A site that mixes charged side chains, exposed backbone and greasy patches poses an awkward chemical problem: a binder has to cover the nonpolar surface while giving the polar groups something in return for the water they lose. The DUF5615 domain-containing protein from Cyanophyceae presents such a site, built from helices, a strand and nearby loops.

Target sequence: MSQIRLYLDEDAGQRSVVQALRNLKIDVITTWEADNIQLPDPDQLVWATQQGRVIYTFNVGDFCRLHKSYMMRSMSHTGIIVAAKQRYSVGEQVKAIANLIATRSAEDIKNQLIFLGDYLE

Starting nanobody: EVQLVESGGGVVQPGGSLRLSCAASGFKLHIYKMYWYRQAAGIERELIASIDPLGKTDYADSVKGRFTISRDNSENTMYLQMNSLRAEDTGLYYCVKRENSYSGGSYSSLTDHWGQGTLVTVSS

Every structure here, and every gain, loss or tie, is a computed estimate rather than a measurement. Residues are numbered sequentially along each chain, not by an antibody scheme. Each step edits the current lead, the best nanobody so far, in its binding loops, CDR1 to CDR3.

## Step 1: Y32T/P53E

Problem: What does Y32T/P53E, spanning CDR1 and CDR2, do to the starting design?

Solution: Computed binding goes down, and the variant cannot be placed reliably. Y32 had hydrogen-bonded to target Q112 and the L113 backbone, while P53 lay against target D118 and Y119. Threonine may fall short of the strand, and glutamate may repel D118.

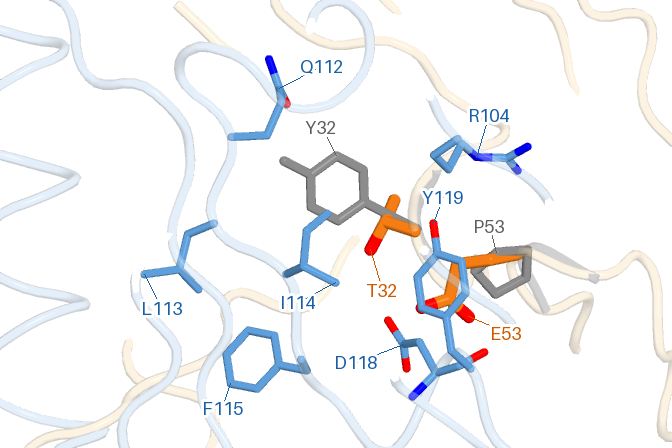
Y32T/P53E on the earlier pose near target Q112 and D118, with old side chains gray, new ones orange and target residues blue. Only one of the repeated predictions is pictured each time, with dashes for its possible hydrogen bonds; the text goes by what most predictions agree on, which may be fewer bonds.

## Step 2: Y32W

Problem: How does a larger ring, Y32W, fare?

Solution: It gives a poorer predicted binder with an uncertain pose. Tyrosine rests against target Q112 and I114, and the bulkier indole may not fit the same space.

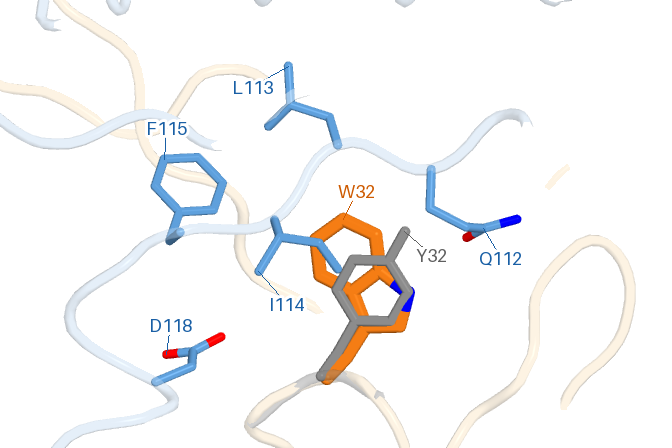
Y32W overlaid on the earlier pose beside target Q112, L113 and I114.

## Step 3: K33Y/L54A/L110M

Problem: What happens when K33Y/L54A/L110M alters all three loops?

Solution: Predicted binding is weaker, and no dependable pose emerges. In the lead, K33 meets target D118, L54 lies against target N99, Y119 and E121, and L110 touches target C64. Removing a positive charge near an acid or trimming the leucine could each be costly.

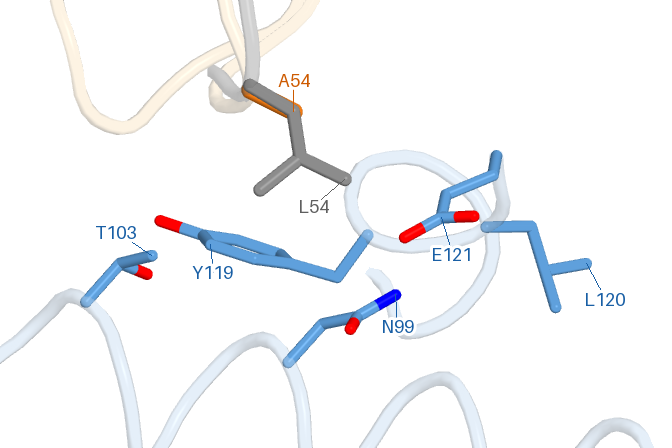
L54A on the earlier pose near target N99, Y119 and E121.

## Step 4: P53L/N100L

Problem: What comes of adding leucines to CDR2 and CDR3 with P53L/N100L?

Solution: The pair is expected to reduce affinity, and the binding geometry is unresolved. The P53 backbone had hydrogen-bonded to target R104, and N100 had leaned on target F115. Proline's ring may hold that backbone in position, though either edit could be responsible.

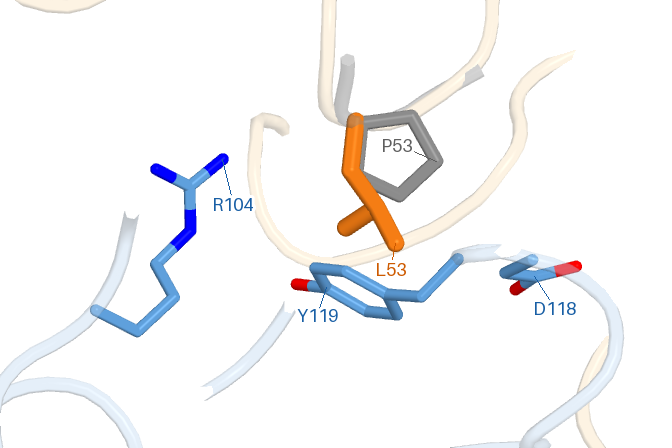
P53L on the earlier pose among target R104, D118 and Y119.

## Step 5: Y32F/L54I/Y102N

Problem: How does Y32F/L54I/Y102N compare with the lead?

Solution: It is inferior by the score and has no trustworthy pose. Position 32 loses its hydroxyl beside target Q112, position 54 branches differently beside target Y119, and position 102 gives up the ring that touched target A84. Their effects cannot be separated.

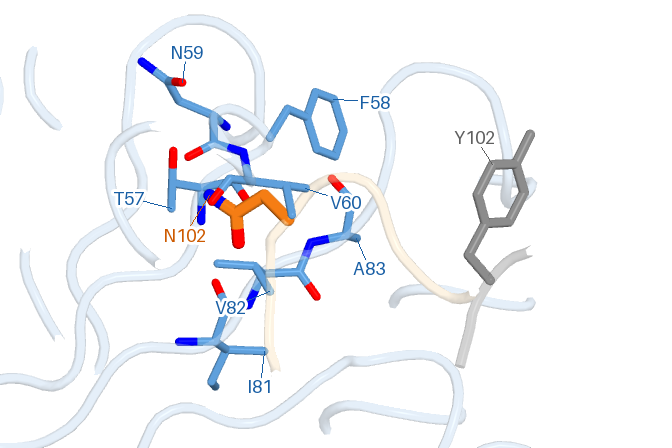
Y102N on the earlier pose near target V60, V82 and A83.

## Step 6: Y32L

Problem: What does an aliphatic side chain in CDR1, Y32L, do?

Solution: Computed binding drops, leaving the placement unclear. Leucine is greasy enough for target I114, but it lacks tyrosine's flat ring and cannot offer the target strand a side-chain hydrogen bond, which may explain the loss.

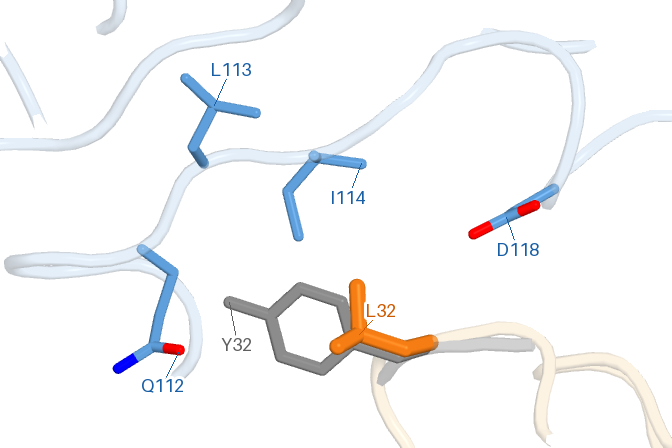
Y32L on the earlier pose facing target Q112, L113 and I114.

## Step 7: L54I/S109K/T111A

Problem: Where does L54I/S109K/T111A, in CDR2 and CDR3, rank?

Solution: It is a poorer predicted binder, again without a settled pose. S109 had only grazed target G61 and R65, and T111 had no lasting contact. Lysine near R65 may be repelled, or isoleucine may fit target Y119 less well than leucine.

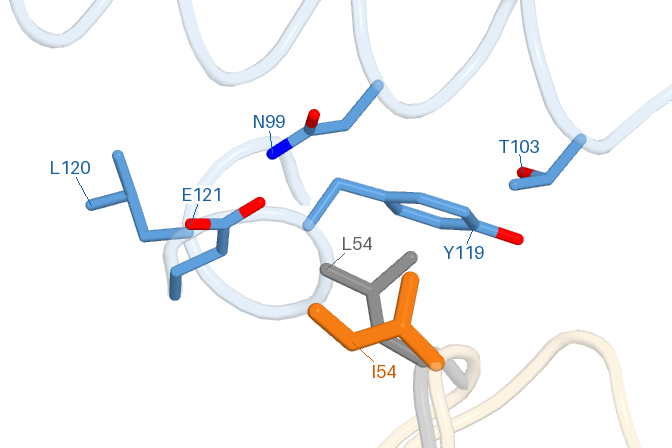
L54I on the earlier pose near target N99, T103 and Y119.

## Step 8: Y102Q

Problem: What follows from exchanging a CDR3 ring for an amide, Y102Q?

Solution: Predicted binding weakens. Losing the tyrosine's packing against target A84 is a possible cause, but the modelled complex is too uncertain to confirm it.

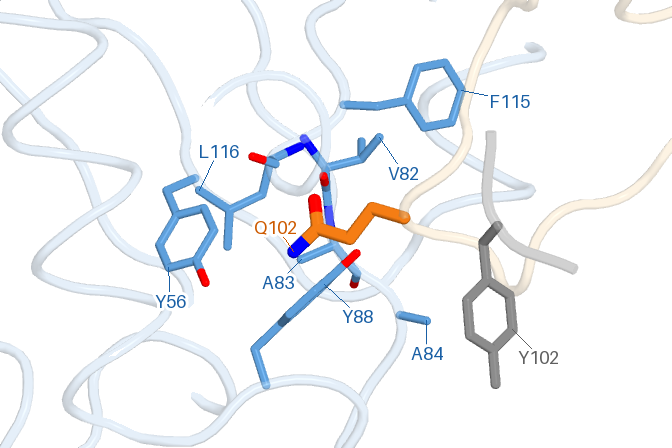
Y102Q on the earlier pose near target A84, Y88 and F115.

## Step 9: D52S

Problem: What is the effect of D52S in CDR2?

Solution: Computed binding rises sharply, and this variant becomes the current lead. Aspartate had only brushed target D118 and L120, whereas serine hydrogen-bonds to target E121. The likely lesson is that a neutral hydroxyl suits an acidic neighborhood that repels a carboxylate.

Elsewhere, L54, L110 and T111 gain packing against target T103, R65 and F115, respectively. K28 loses its salt bridge to target D108, and N100 leaves target F115.

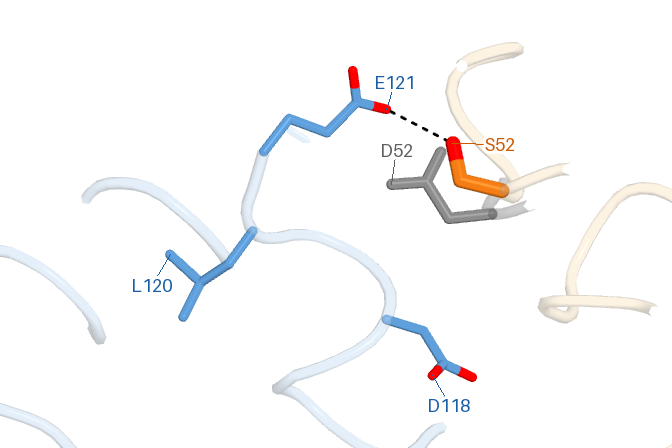
D52S beside target D118, L120 and E121.

## Step 10: L54F/Y107N

Problem: With S52 in place, how does L54F/Y107N perform?

Solution: Predicted binding is much weaker. F54 keeps leucine's partners, target N99, T103, Y119 and E121, but N107 in CDR3 loses the tyrosine's hold on target V60 and G61. L110 and T111 also shed packing. This suggests a loosened CDR3, although phenylalanine's bulk may contribute.

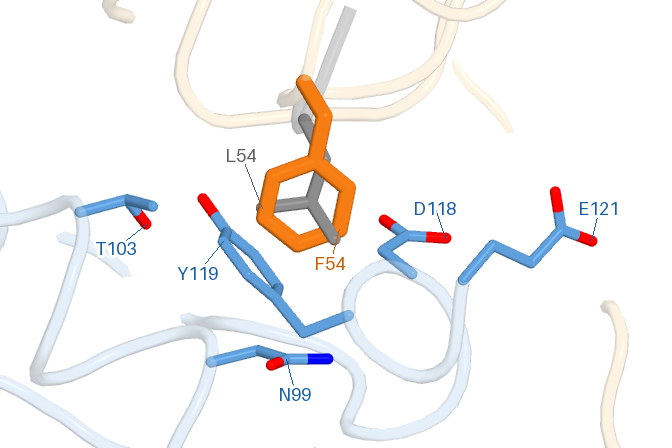
L54F among target N99, T103, Y119 and E121.

## Step 11: K28H/L54S/Y107R

Problem: What does K28H/L54S/Y107R do across the three loops?

Solution: It is expected to reduce affinity greatly, and no pose is convincing. K28 had hydrogen-bonded to the target E107 backbone, L54 had covered target T103 and Y119, and Y107 target V60 and G61. Small, polar serine and charged arginine are probably poor substitutes at those packing sites.

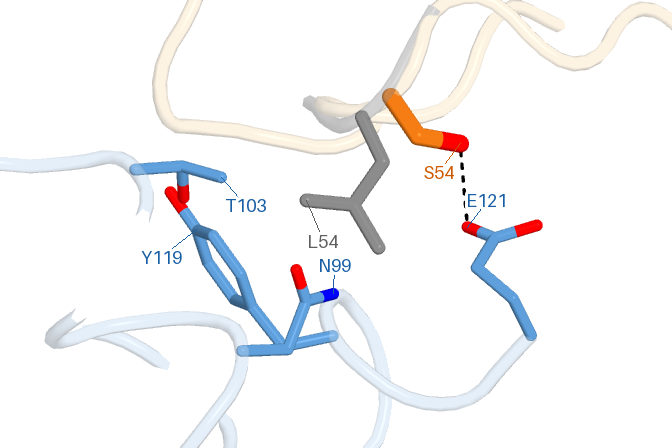
L54S near target N99, T103, Y119 and E121.

## Step 12: Y102V/Y107T

Problem: How do smaller, branched residues in CDR3, Y102V/Y107T, compare?

Solution: Computed binding falls. Y102 had packed against target V60 and F115, and Y107 against target V60 and G61. Neither replacement keeps a stable contact, presumably for lack of reach, and L110 and T111 lose packing too.

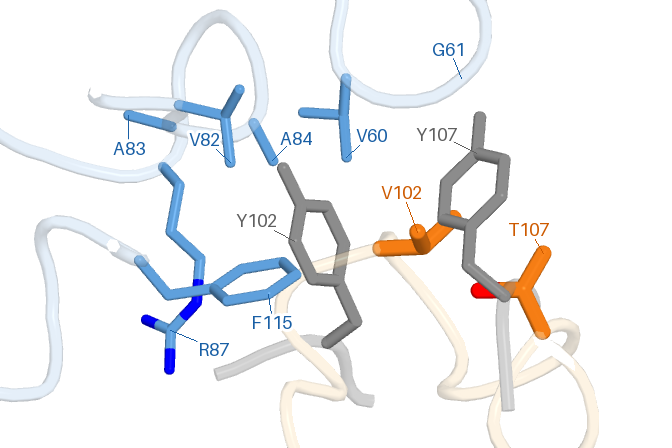
Y102V/Y107T with target V60, G61 and F115.

## Step 13: Y32K/Y102L

Problem: What is the result of Y32K/Y102L?

Solution: The variant is inferior by the score. K32 preserves the hydrogen bond to the target L113 backbone but loses tyrosine's strand packing and its bond to target Q112. L102 leaves target V60 and F115 and merely skims A84 and R87. The salt bridge from K28 to target D108 returns, apparently without compensating.

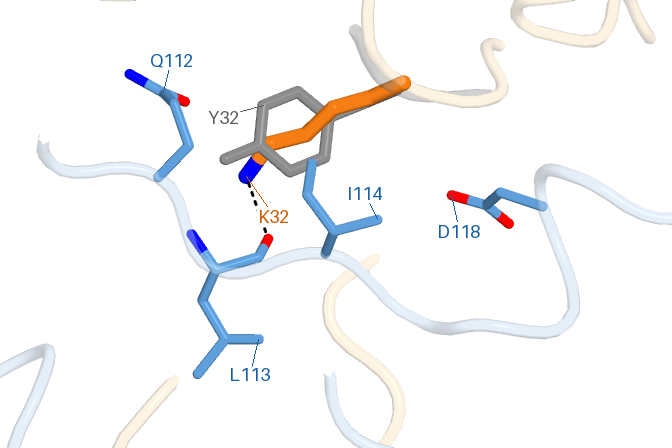
Y32K beside target Q112, L113 and I114.

## Step 14: H30Y/Y32N/S101L

Problem: How does H30Y/Y32N/S101L, in CDR1 and CDR3, fare?

Solution: Predicted binding is stronger, and all three edits enter the current lead. Y30 keeps the backbone hydrogen bond to target R104, adds packing on R104 and D108, and hydrogen-bonds to D108. N32 retains only the bond to the target L113 backbone, while L101 loses serine's backbone bond to target R87. The new Y30 contacts look helpful, but no edit is isolated here.

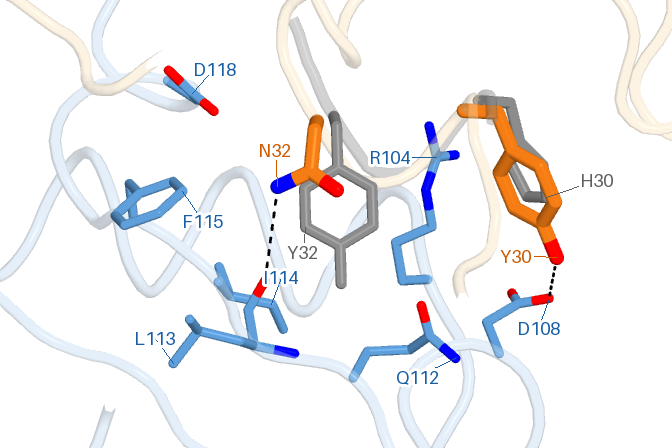
H30Y and Y32N near target R104, D108 and L113.

## Step 15: P53F

Problem: What does an aromatic ring in CDR2, P53F, bring?

Solution: The result is a far poorer predicted binder that cannot be positioned with confidence. Proline had nestled against target D118 and Y119 while its backbone bonded to target R104. Phenylalanine may both crowd that spot and loosen the loop.

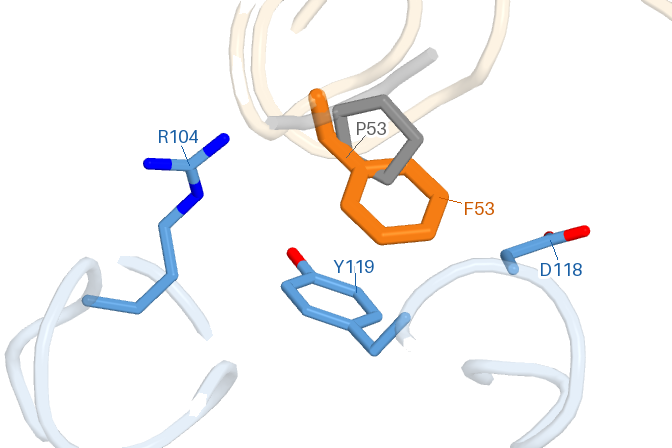
P53F among target R104, D118 and Y119.

## Step 16: Y102F

Problem: What happens when Y102F removes a hydroxyl from CDR3?

Solution: Computed binding is essentially unchanged, so the lead keeps tyrosine. Y102 makes a backbone hydrogen bond to target R87 and touches G117, whereas F102 settles against target V82, A84 and F115. The two arrangements seem to be an even trade.

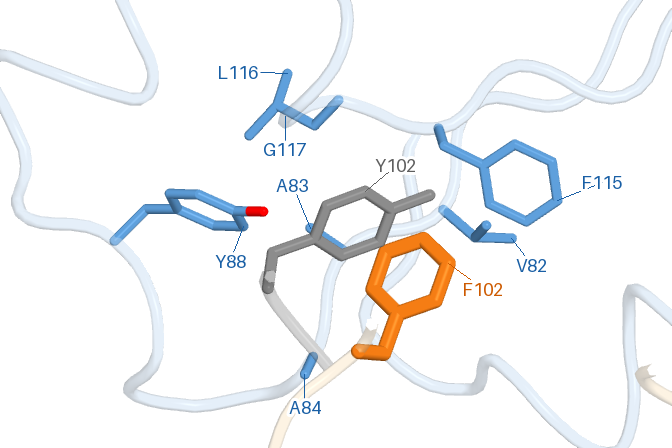
Y102F near target V82, A84, F115 and G117.

## Step 17: P53I

Problem: How does a branched aliphatic residue, P53I, compare?

Solution: Predicted binding is far weaker, with no reliable pose. Isoleucine could in principle pack against target Y119 as proline does, so the loss suggests that proline's compact shape or backbone restraint matters more than greasiness.

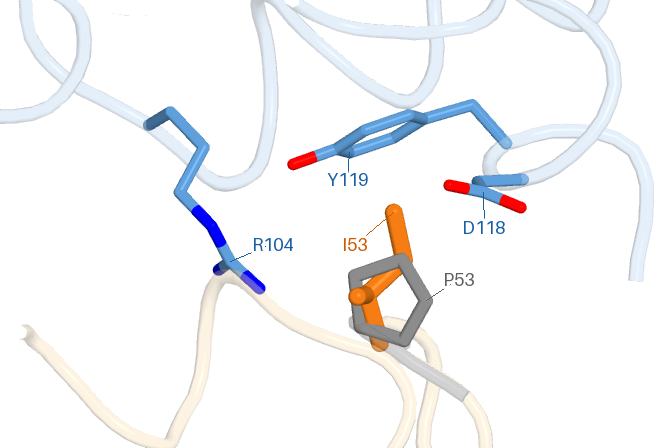
P53I beside target R104, D118 and Y119.

## Step 18: Y30H/Y102N

Problem: What does Y30H/Y102N, which restores the CDR1 histidine, do?

Solution: It is expected to enhance affinity and becomes the current lead. H30 keeps the backbone bond to target R104 but gives up tyrosine's packing and its bond to target D108. N102 packs against target R87, replacing a backbone bond there and contact with G117. These contacts do not readily explain the gain. Y102N also appears in the poorer variant of step 5, so its companions may matter.

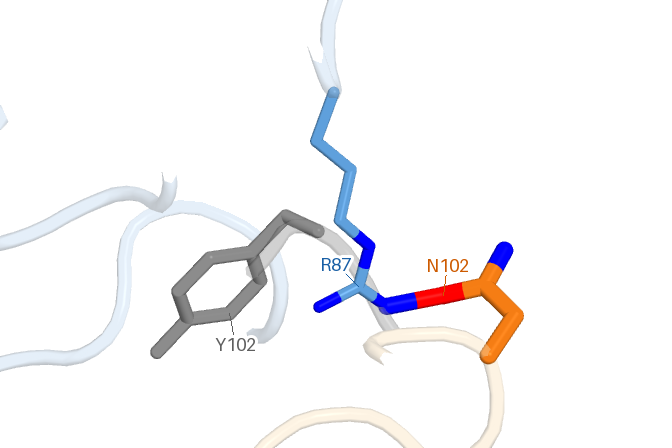
Y102N beside target R87, with the old binder laid onto the new pose.

## What this target wants

The best design overall comes from step 18. It carries Y32N/D52S/S101L/Y102N, has a confidently modelled interface and is a far better predicted binder than the start.

Final sequence: EVQLVESGGGVVQPGGSLRLSCAASGFKLHINKMYWYRQAAGIERELIASISPLGKTDYADSVKGRFTISRDNSENTMYLQMNSLRAEDTGLYYCVKRENLNSGGSYSSLTDHWGQGTLVTVSS

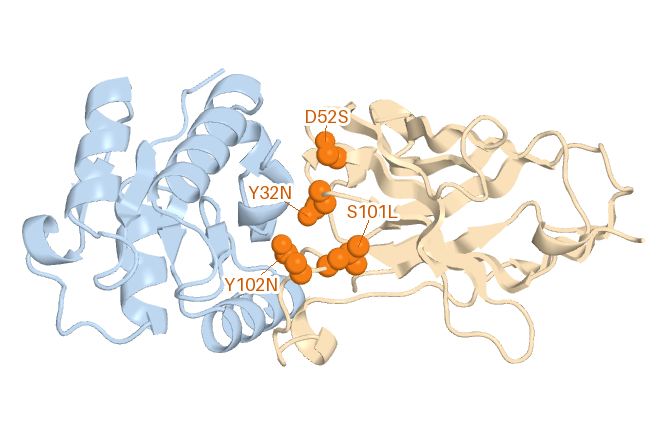
The final complex, with the target pale blue, the binder pale orange and side chains that differ from the start as orange spheres.

The predictions are clearest in CDR2. They favor a small, neutral serine over aspartate at 52, near target D118 and E121, and proline at 53. Leucine at 54 covers target N99, T103 and Y119, and every variant replacing it ranks lower, though always alongside other edits.

In CDR1, the backbones of H30, I31 and K33 hydrogen-bond to target R104, Y119 and D118, respectively, and I31 adds nonpolar packing on the strand. Position 32 appears to prefer a hydrogen-bonding side chain of suitable shape: tyrosine outranks tryptophan and leucine, while asparagine advances only as part of a combination.

In CDR3, the predictions favor keeping aromatic Y107 over target V60 and G61, nonpolar L110 against target C64 and R65, and E99 and T111 against target F115. Position 102 depends on context, with tyrosine, phenylalanine and asparagine each accommodated in some background.

The changes to avoid, by these estimates, are an acid at 52, replacing P53, and combinations that give up L54 or Y107.